Designing a nanobody against a Methylobacterium DUF6894 protein

The site on this DUF6894 family protein from Methylobacterium poses a mixed chemical problem. Hydrophobic side chains from its strands and a helix lie among acidic residues, beside a loop that carries a lysine and a phenylalanine. A binder has to cover the greasy surface while accommodating the charges around it.

The target sequence: MAQRFYVDLSDSENLIRDEEGVDADSLEEILEQAKIVIAEMLLSGKFDYSDGGWQLVIRSENGAVVATIPFVAET

The starting nanobody: QVQLQESGGGSVQAGGSLRLSCVASGSTGYILEMDWYRQAPGKQRELVAGITIPGRIEYGDFVKGRFTISRDNAKNTVYLQMDSLKPEDTAVYYCAAEVKRFYPSTEDYWGHGTQVTVSS

The predicted pose of the binder on its target:
Amino acid sequence: MAQRFYVDLSDSENLIRDEEGVDADSLEEILEQAKIVIAEMLLSGKFDYSDGGWQLVIRSENGAVVATIPFVAET
Amino acid sequence: QVQLQESGGGSVQAGGSLRLSCVASGSTGYILEMDWYRQAPGKQRELVAGITIPGRIEYGDFVKGRFTISRDNAKNTVYLQMDSLKPEDTAVYYCAAEVKRFYPSTEDYWGHGTQVTVSS
């Protein structure tokens, strides 16, 4: 049974709120997809997300934050 | 879907200025980059300027400091200030956006274009 997740892109100064959402069968599935998206954005070479503390923030259907995935390895 | 709406085009004399705007609306996803391209009759489309979410800016070689791109993330709007316009700047100017989504992974969107005409 699919669930709707909302995946925001943010740093300390910016929030790009996801109002469309993504259907996934589980949190585990959306986490896997989020890692793929991060990898693609880092590989593009157009953005230096690692310097700004950028992250994806995953919200459940009711709007609660259920996970946060940084673009950089932890210190 | 993302819709891009250009405005601010028109006719000016050489040496004049114009300010273009492009507003993104709809289901925007992550708008990673917004760009201005131009295409004159009989020529290939060429990059004028681009700006990313972190604020990285790129200009086409022909700009030579005459144009300035800026972005208002809160309004999903990009601006192109064009100064010291020359007749060779005459073209249709297109707004473009590179949008990241989960399914499909990446999509490009284009506006309808706005005409800029510079008279000698």
């Amino acid at each position: 049974m699919a669930q709707r997740f909302y995946v925001d892109l943010s740093d300390s100064e910016n929030l790009i709120r996801d109002e469309e959402g993504v259907d996934a069968d589980s949190l585990e599935e959306i986490l896997e997809q989020a890692k793929i998206v991060i990898a693609e954005m880092l590989l593009s070479g157009k953005f230096d997300y690692s310097d700004g503390g950028w992250q994806l923030v995953i919200r459940s259907e009711n709007g609660a934050v259920v996970a946060t995935i940084p673009f950089v390895a932890e210190t | 879907q993302v819709q891009l709406q250009e405005s601010g085009g028109g006719s000016v004399q050489a040496g004049g200025s114009l300010r273009l705007s492009c507003v993104a609306s709809g289901s925007t996803g992550y708008i990673l980059e917004m760009d201005w391209y131009r295409q004159a009759p009989g020529k290939q489309r060429e990059l004028v300027a681009g700006i990313t979410i972190p604020g990285r800016i790129e200009y086409g070689d022909f700009v030579k400091g005459r144009f300035t791109i800026s972005r208002d993330n809160a309004k999903n709007t990009v601006y192109l200030q064009m100064d010291s316009l020359k007749p060779e700047d005459t073209a249709v100017y297109y707004c473009a956006a590179e949008v990241k989504r989960f399914y499909p992974s990446t999509e490009d969107y284009w506006g309808h274009g706005t005409q800029v005409t510079v008279s000698s």

All structures here are computed, and every effect on binding is a model's judgment of the interface, not a measurement. Numbering is sequential along each chain, with no antibody scheme. Each variant is built on the incumbent, the best design so far, and mutations are always in the binder.

Given E58K and F102M, the first variant is expected to far surpass the starting design in binding. In CDR3, methionine fills the same target pocket as phenylalanine, lined by V7, V22, I30, Q33, A34 and V37, and its backbone adds a hydrogen bond to Q33. Binder S27 also gains one to target E20. Position 58 in CDR2 makes no stable contact either way, though lysine may suit an acidic target. The credit cannot be divided, and both mutations carry forward.

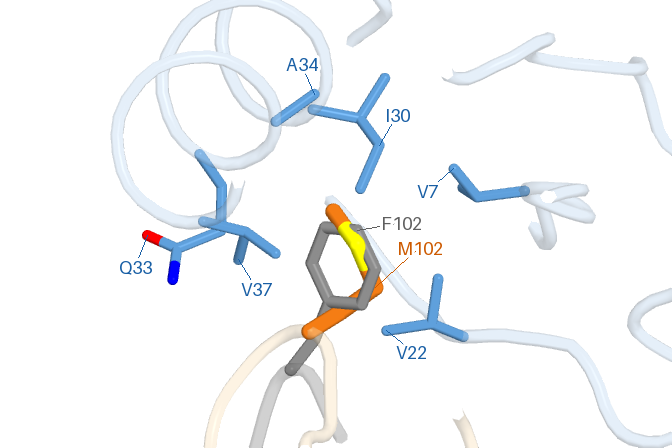
F102M with target V7, V22, I30, Q33, A34 and V37, showing the old side chain in gray, the new in orange and target residues in blue. Only one of the repeated predictions is pictured each time, with dashes for its possible hydrogen bonds; the discussion ignores those that don't recur across predictions.

For T52D and E98A, the model expects binding to fall sharply. In the incumbent, T52 in CDR2 rests against target K46, and E98 in CDR3 forms a salt bridge with it. The variant cannot be placed reliably, so I can only infer that disturbing both partners of that lysine is costly.

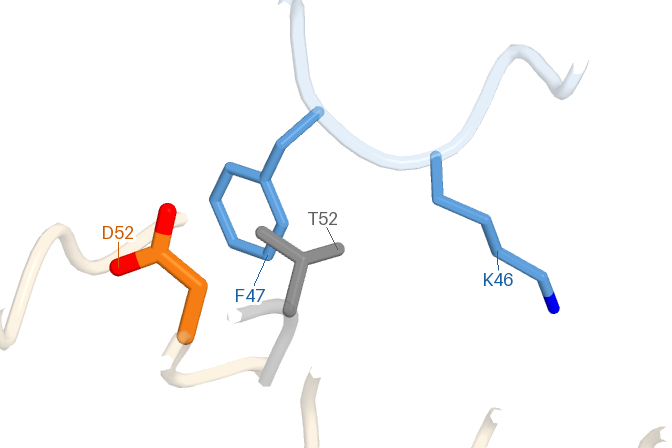
T52D with target K46 and F47.

The predicted effect of V99I, R101K and M102F is much weaker binding. Position 99 stays off the target, and 101 loses its glancing contact with target E20 and V37. Phenylalanine refills the pocket without the backbone bond to target Q33, and binder Y103 loses its bond to target E29. This fits a preference for methionine without isolating it.

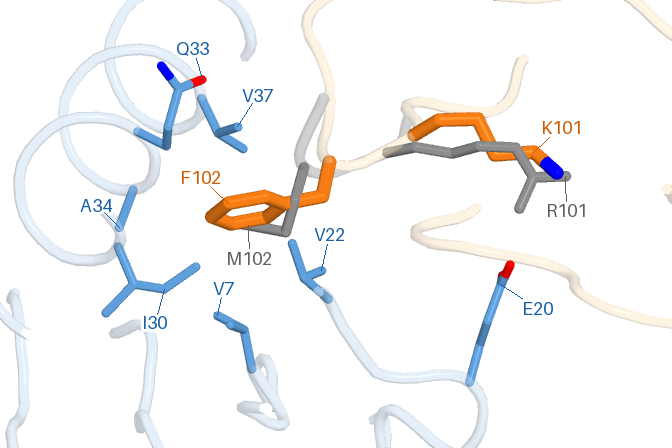
M102F and R101K with target E20, V22, Q33 and V37.

T28V, S105P and T106I are expected to raise affinity. None of the old side chains holds a contact, and of the new ones only I106 in CDR3 grazes the target, at S44. The contacts explain little, though proline might stiffen the loop usefully. This variant becomes the incumbent.

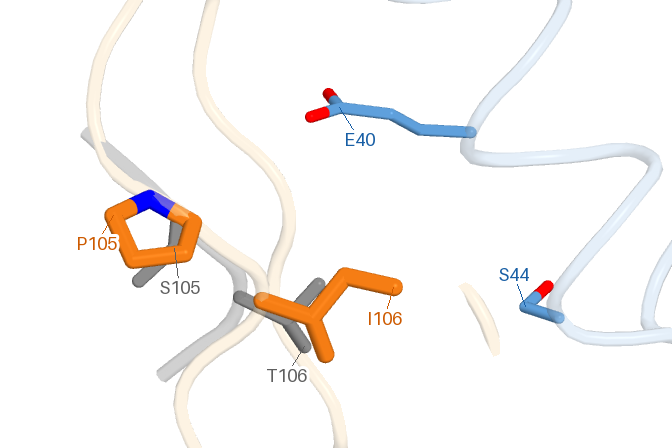
T106I and S105P with target E40 and S44.

Given P54F and Y103H, the variant is expected to fall far short of the incumbent. In CDR2, proline lies against target F47 and D51, whereas phenylalanine meets L9 and W54 in a shifted pose, and binder I53 loses target L9 and F47. Histidine keeps none of the tyrosine's hold on target V22, Q33 and E29. Both ends of the interface are disturbed, so either mutation could be responsible.

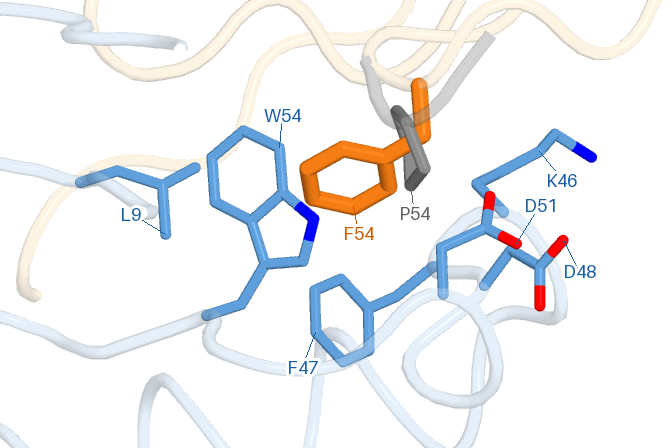
P54F with target L9, F47, D51 and W54.

For S27L and Y103N, the model expects a steep drop in binding. Leucine in CDR1 still touches target E20 but cannot make serine's hydrogen bond. Asparagine only brushes target Q33, and the neighboring binder M102 loses target I30 and A34. A large side chain at 103 may help seat the methionine.

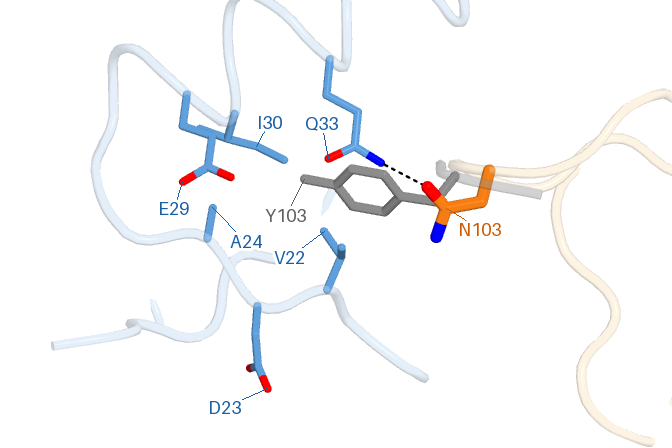
Y103N with target V22, E29 and Q33.

The predicted effect of P104G and D108R is stronger binding. Neither CDR3 position has a stable contact before or after, so the contacts offer no explanation. Glycine may let the loop relax, and replacing an acid with a base may favor this acidic target. Both mutations join the incumbent.

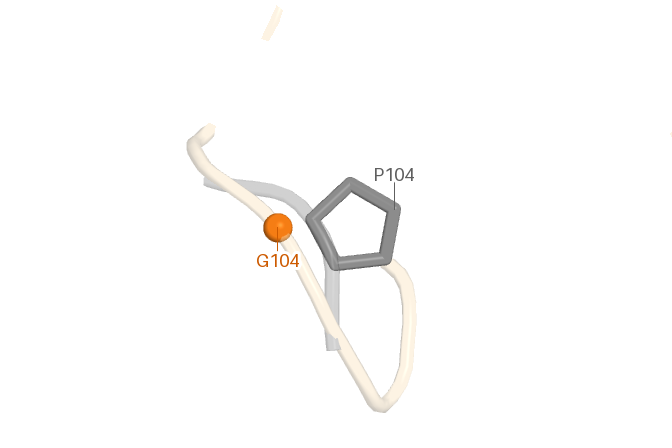
P104G, with no target residue near enough to be drawn.

Y30L and L32G in CDR1 are expected to lower affinity greatly. Leucine at 30 keeps the tyrosine's contacts with target L9, M41 and L56, but has no hydroxyl to bond with the backbone of V7. Glycine at 32 gives up leucine's packing against target M41 and K46. New backbone bonds to the target's K46 and Y49 apparently do not compensate.

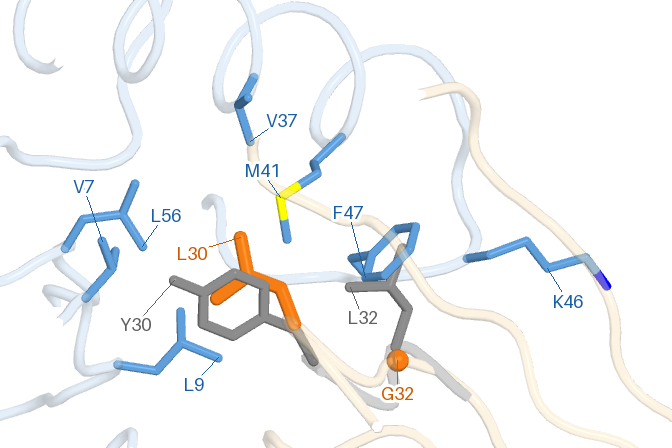
Y30L and L32G with target V7, L9, M41, K46 and L56.

Given P54L, R56S and Y103K, the variant is expected to bind less well than the incumbent. Leucine keeps target F47 and trades D51 for D48 and W54. Serine abandons the CDR2 arginine's salt bridges to target D48 and D51, along with its bonds to S50 and the K46 backbone. Lysine keeps target V22 and bonds to the D23 backbone, but loses Q33 and E29.

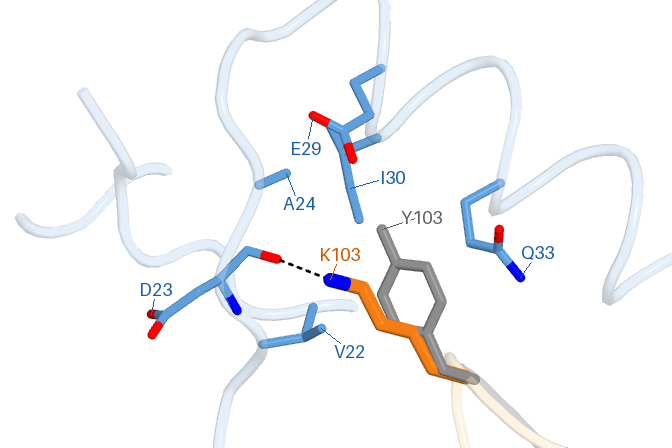
Y103K with target V22, D23, E29 and Q33.

For R56N and Y103R, the model expects binding to hold about level. Asparagine also forfeits the network at 56, merely skimming target K46 and D51. Arginine at 103 lies along target V22, bonds to the D23 backbone and forms a salt bridge with E29. Either that gain offsets the loss, or R56 matters less than its contacts suggest. The incumbent stays.

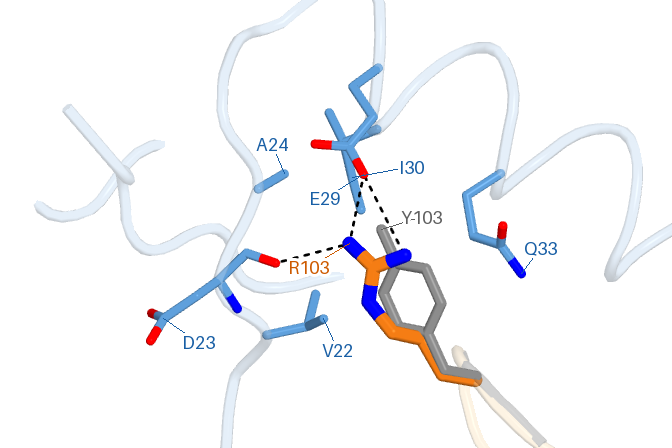
Y103R with target V22, D23 and E29.

The expected effect of Y30I, P54D and I106H is far weaker binding. Of the tyrosine's target partners, isoleucine retains only M41. Aspartate at 54 bonds to the backbone of target D48 but sits near the negative charges of D48 and D51, probably unfavorably, and binder R56 loses its bridge to D51. Histidine drops the faint contact at 106.

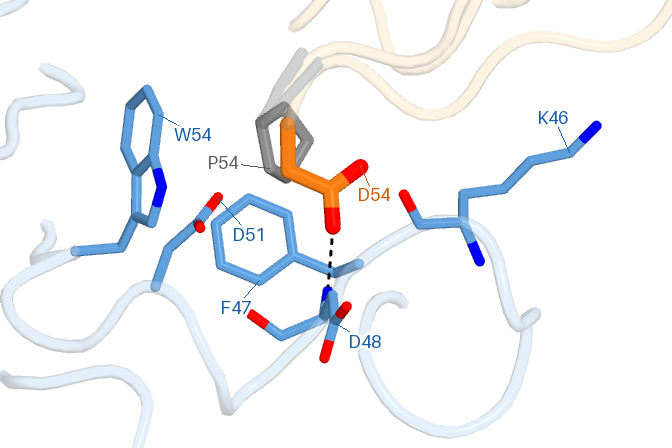
P54D with target F47, D48 and D51.

E98W and M102L are expected to reduce affinity. Tryptophan leans on target K46 but cannot pair with its charge. Leucine keeps target V7, V22 and Q33, including the backbone bond, yet misses I30, A34 and V37. Its shorter, branched side chain seems to fill the pocket less completely.

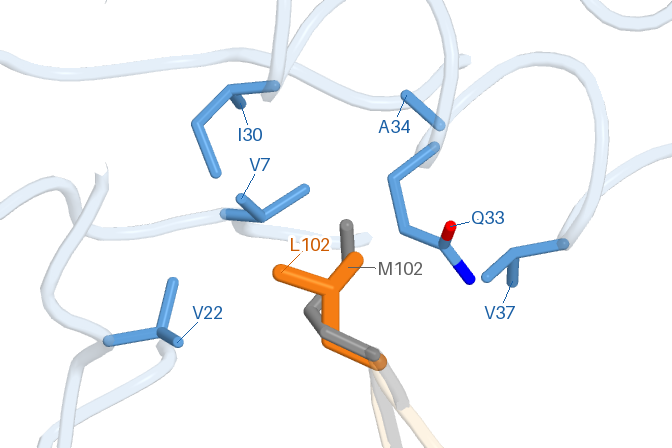
M102L with target V7, V22, I30, Q33, A34 and V37.

Given L32R, E98N and Y103D, the variant is expected to bind far less well than the incumbent. The model finds no trustworthy arrangement for the complex. Chemically, the mutations put a positive charge where leucine met target M41 and K46, remove an acidic partner of K46, and set an acid where tyrosine bonded to target E29. Any of these could contribute.

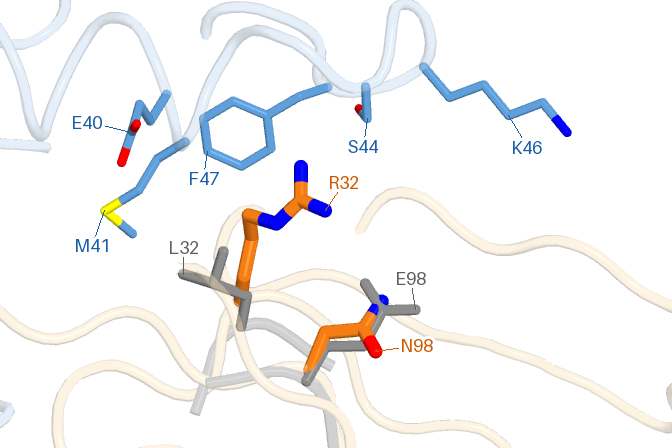
L32R and E98N with target M41, K46 and F47.

For I53L and R56Y, the model expects binding to stay about the same. Leucine in CDR2 keeps target L9, I16 and W54, losing F47. Tyrosine lies against target D48 and D51 and hydrogen bonds to D51, so the salt bridges at 56 again appear replaceable. Neither mutation carries forward.

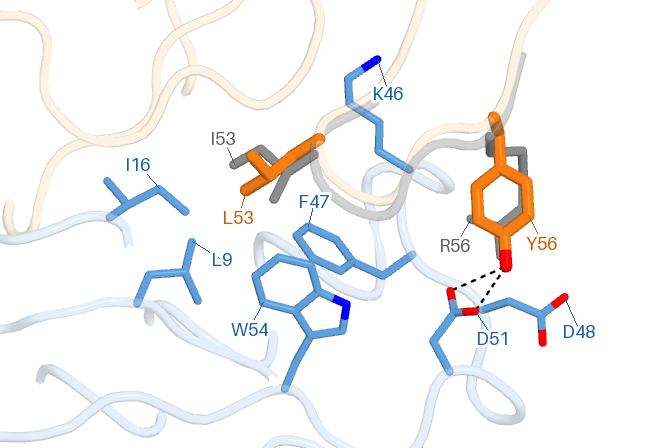
I53L and R56Y with target L9, I16, D48, D51 and W54.

The predicted effect of T52A and M102Y is a large loss of binding. Alanine hardly reaches target K46. Tyrosine keeps all of methionine's pocket contacts and adds bonds to the backbone of target I30 and A34. However, binder Y30 loses target M41 and L56, and binder L32 loses K46, so a richer pocket may come at CDR1's expense.

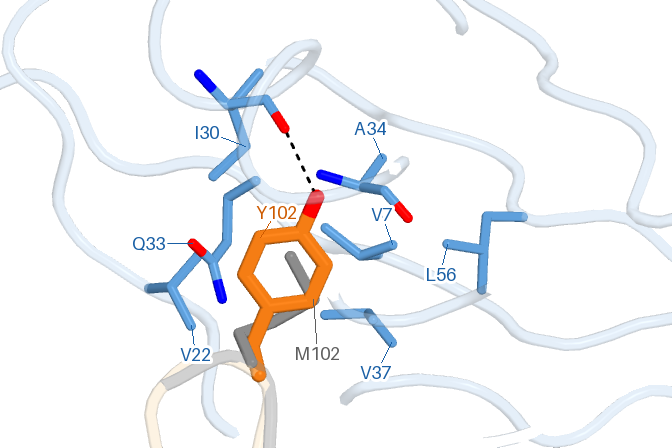
M102Y with target V7, V22, I30, Q33, A34 and V37.

E33K, T52D and G104D are expected to lower affinity substantially. E33 in CDR1 forms a salt bridge with target K46, while lysine there makes no lasting contact, plausibly because like charges repel. Aspartate at 52 does not take over the bridge, and touches target F47 instead of K46. D104 just reaches target E40, another acid.

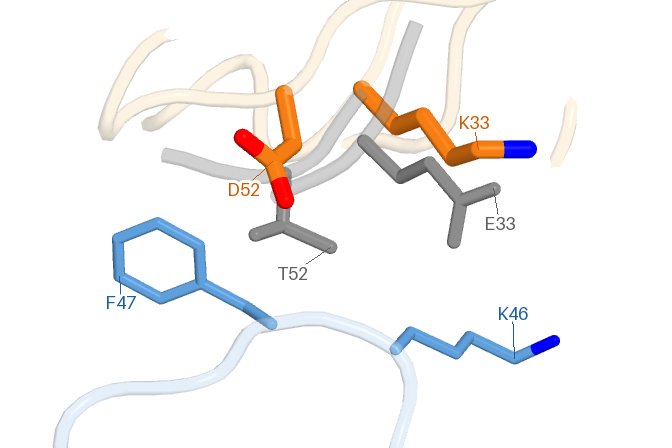
T52D and E33K with target K46 and F47.

Given Y30N and E98M, the variant is expected to fall well below the incumbent in binding. Asparagine loses the bond to the target's V7 backbone and the packing with L9, M41 and L56, leaving a faint contact with E20. Methionine exchanges the salt bridge to target K46 for a light touch on F47. A new bridge from binder R101 to target E20 seems insufficient to make up for these losses.

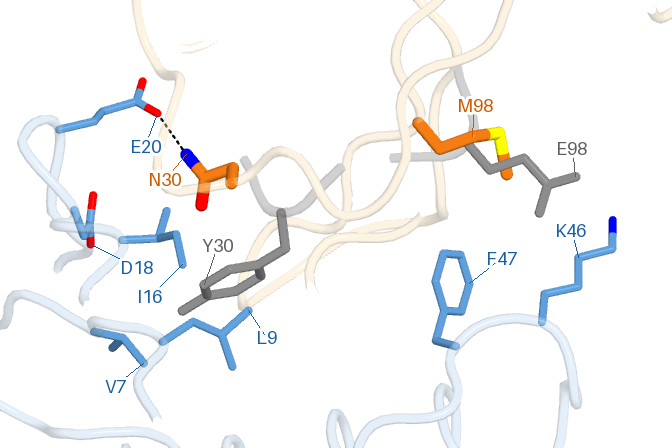
Y30N and E98M with target V7, L9, E20, K46 and F47.

The best design overall carries T28V, E58K, F102M, P104G, S105P, T106I and D108R. Its interface is modelled with confidence, and it is predicted to bind far better than the start.

Its sequence: QVQLQESGGGSVQAGGSLRLSCVASGSVGYILEMDWYRQAPGKQRELVAGITIPGRIKYGDFVKGRFTISRDNAKNTVYLQMDSLKPEDTAVYYCAAEVKRMYGPIERYWGHGTQVTVSS

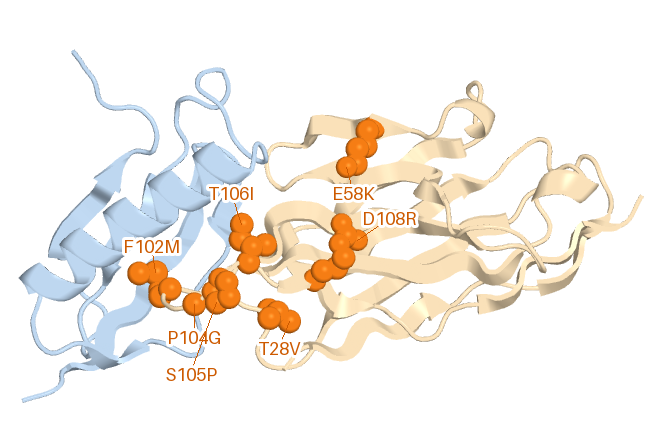
The final complex, with the target pale blue, the binder pale orange and side chains that differ from the start as orange spheres.

Since mutations always came in groups, the preferences at single positions are inferences. The predictions favor methionine at binder 102, filling the pocket between the target's strands and helix, and tyrosine at 30, covering target L9, M41 and L56 while bonding to the V7 backbone. They favor surrounding target K46 with the binder's acids E33 and E98 and the uncharged L32 and T52. Binder K100, never varied, pairs with target E40.

Binder 103 appears to need a long side chain that covers target V22 and reaches E29, as tyrosine and arginine do. An aliphatic residue suits 53, against target L9, I16 and W54, and proline is the best-supported choice at 54. Position 56 looks more tolerant, and the modelled gains also include changes with little or no direct contact, at 28, 58 and the far side of CDR3. The predictions argue against removing the partners of target K46, replacing binder Y30, shortening 103, or placing acids beside the target's own.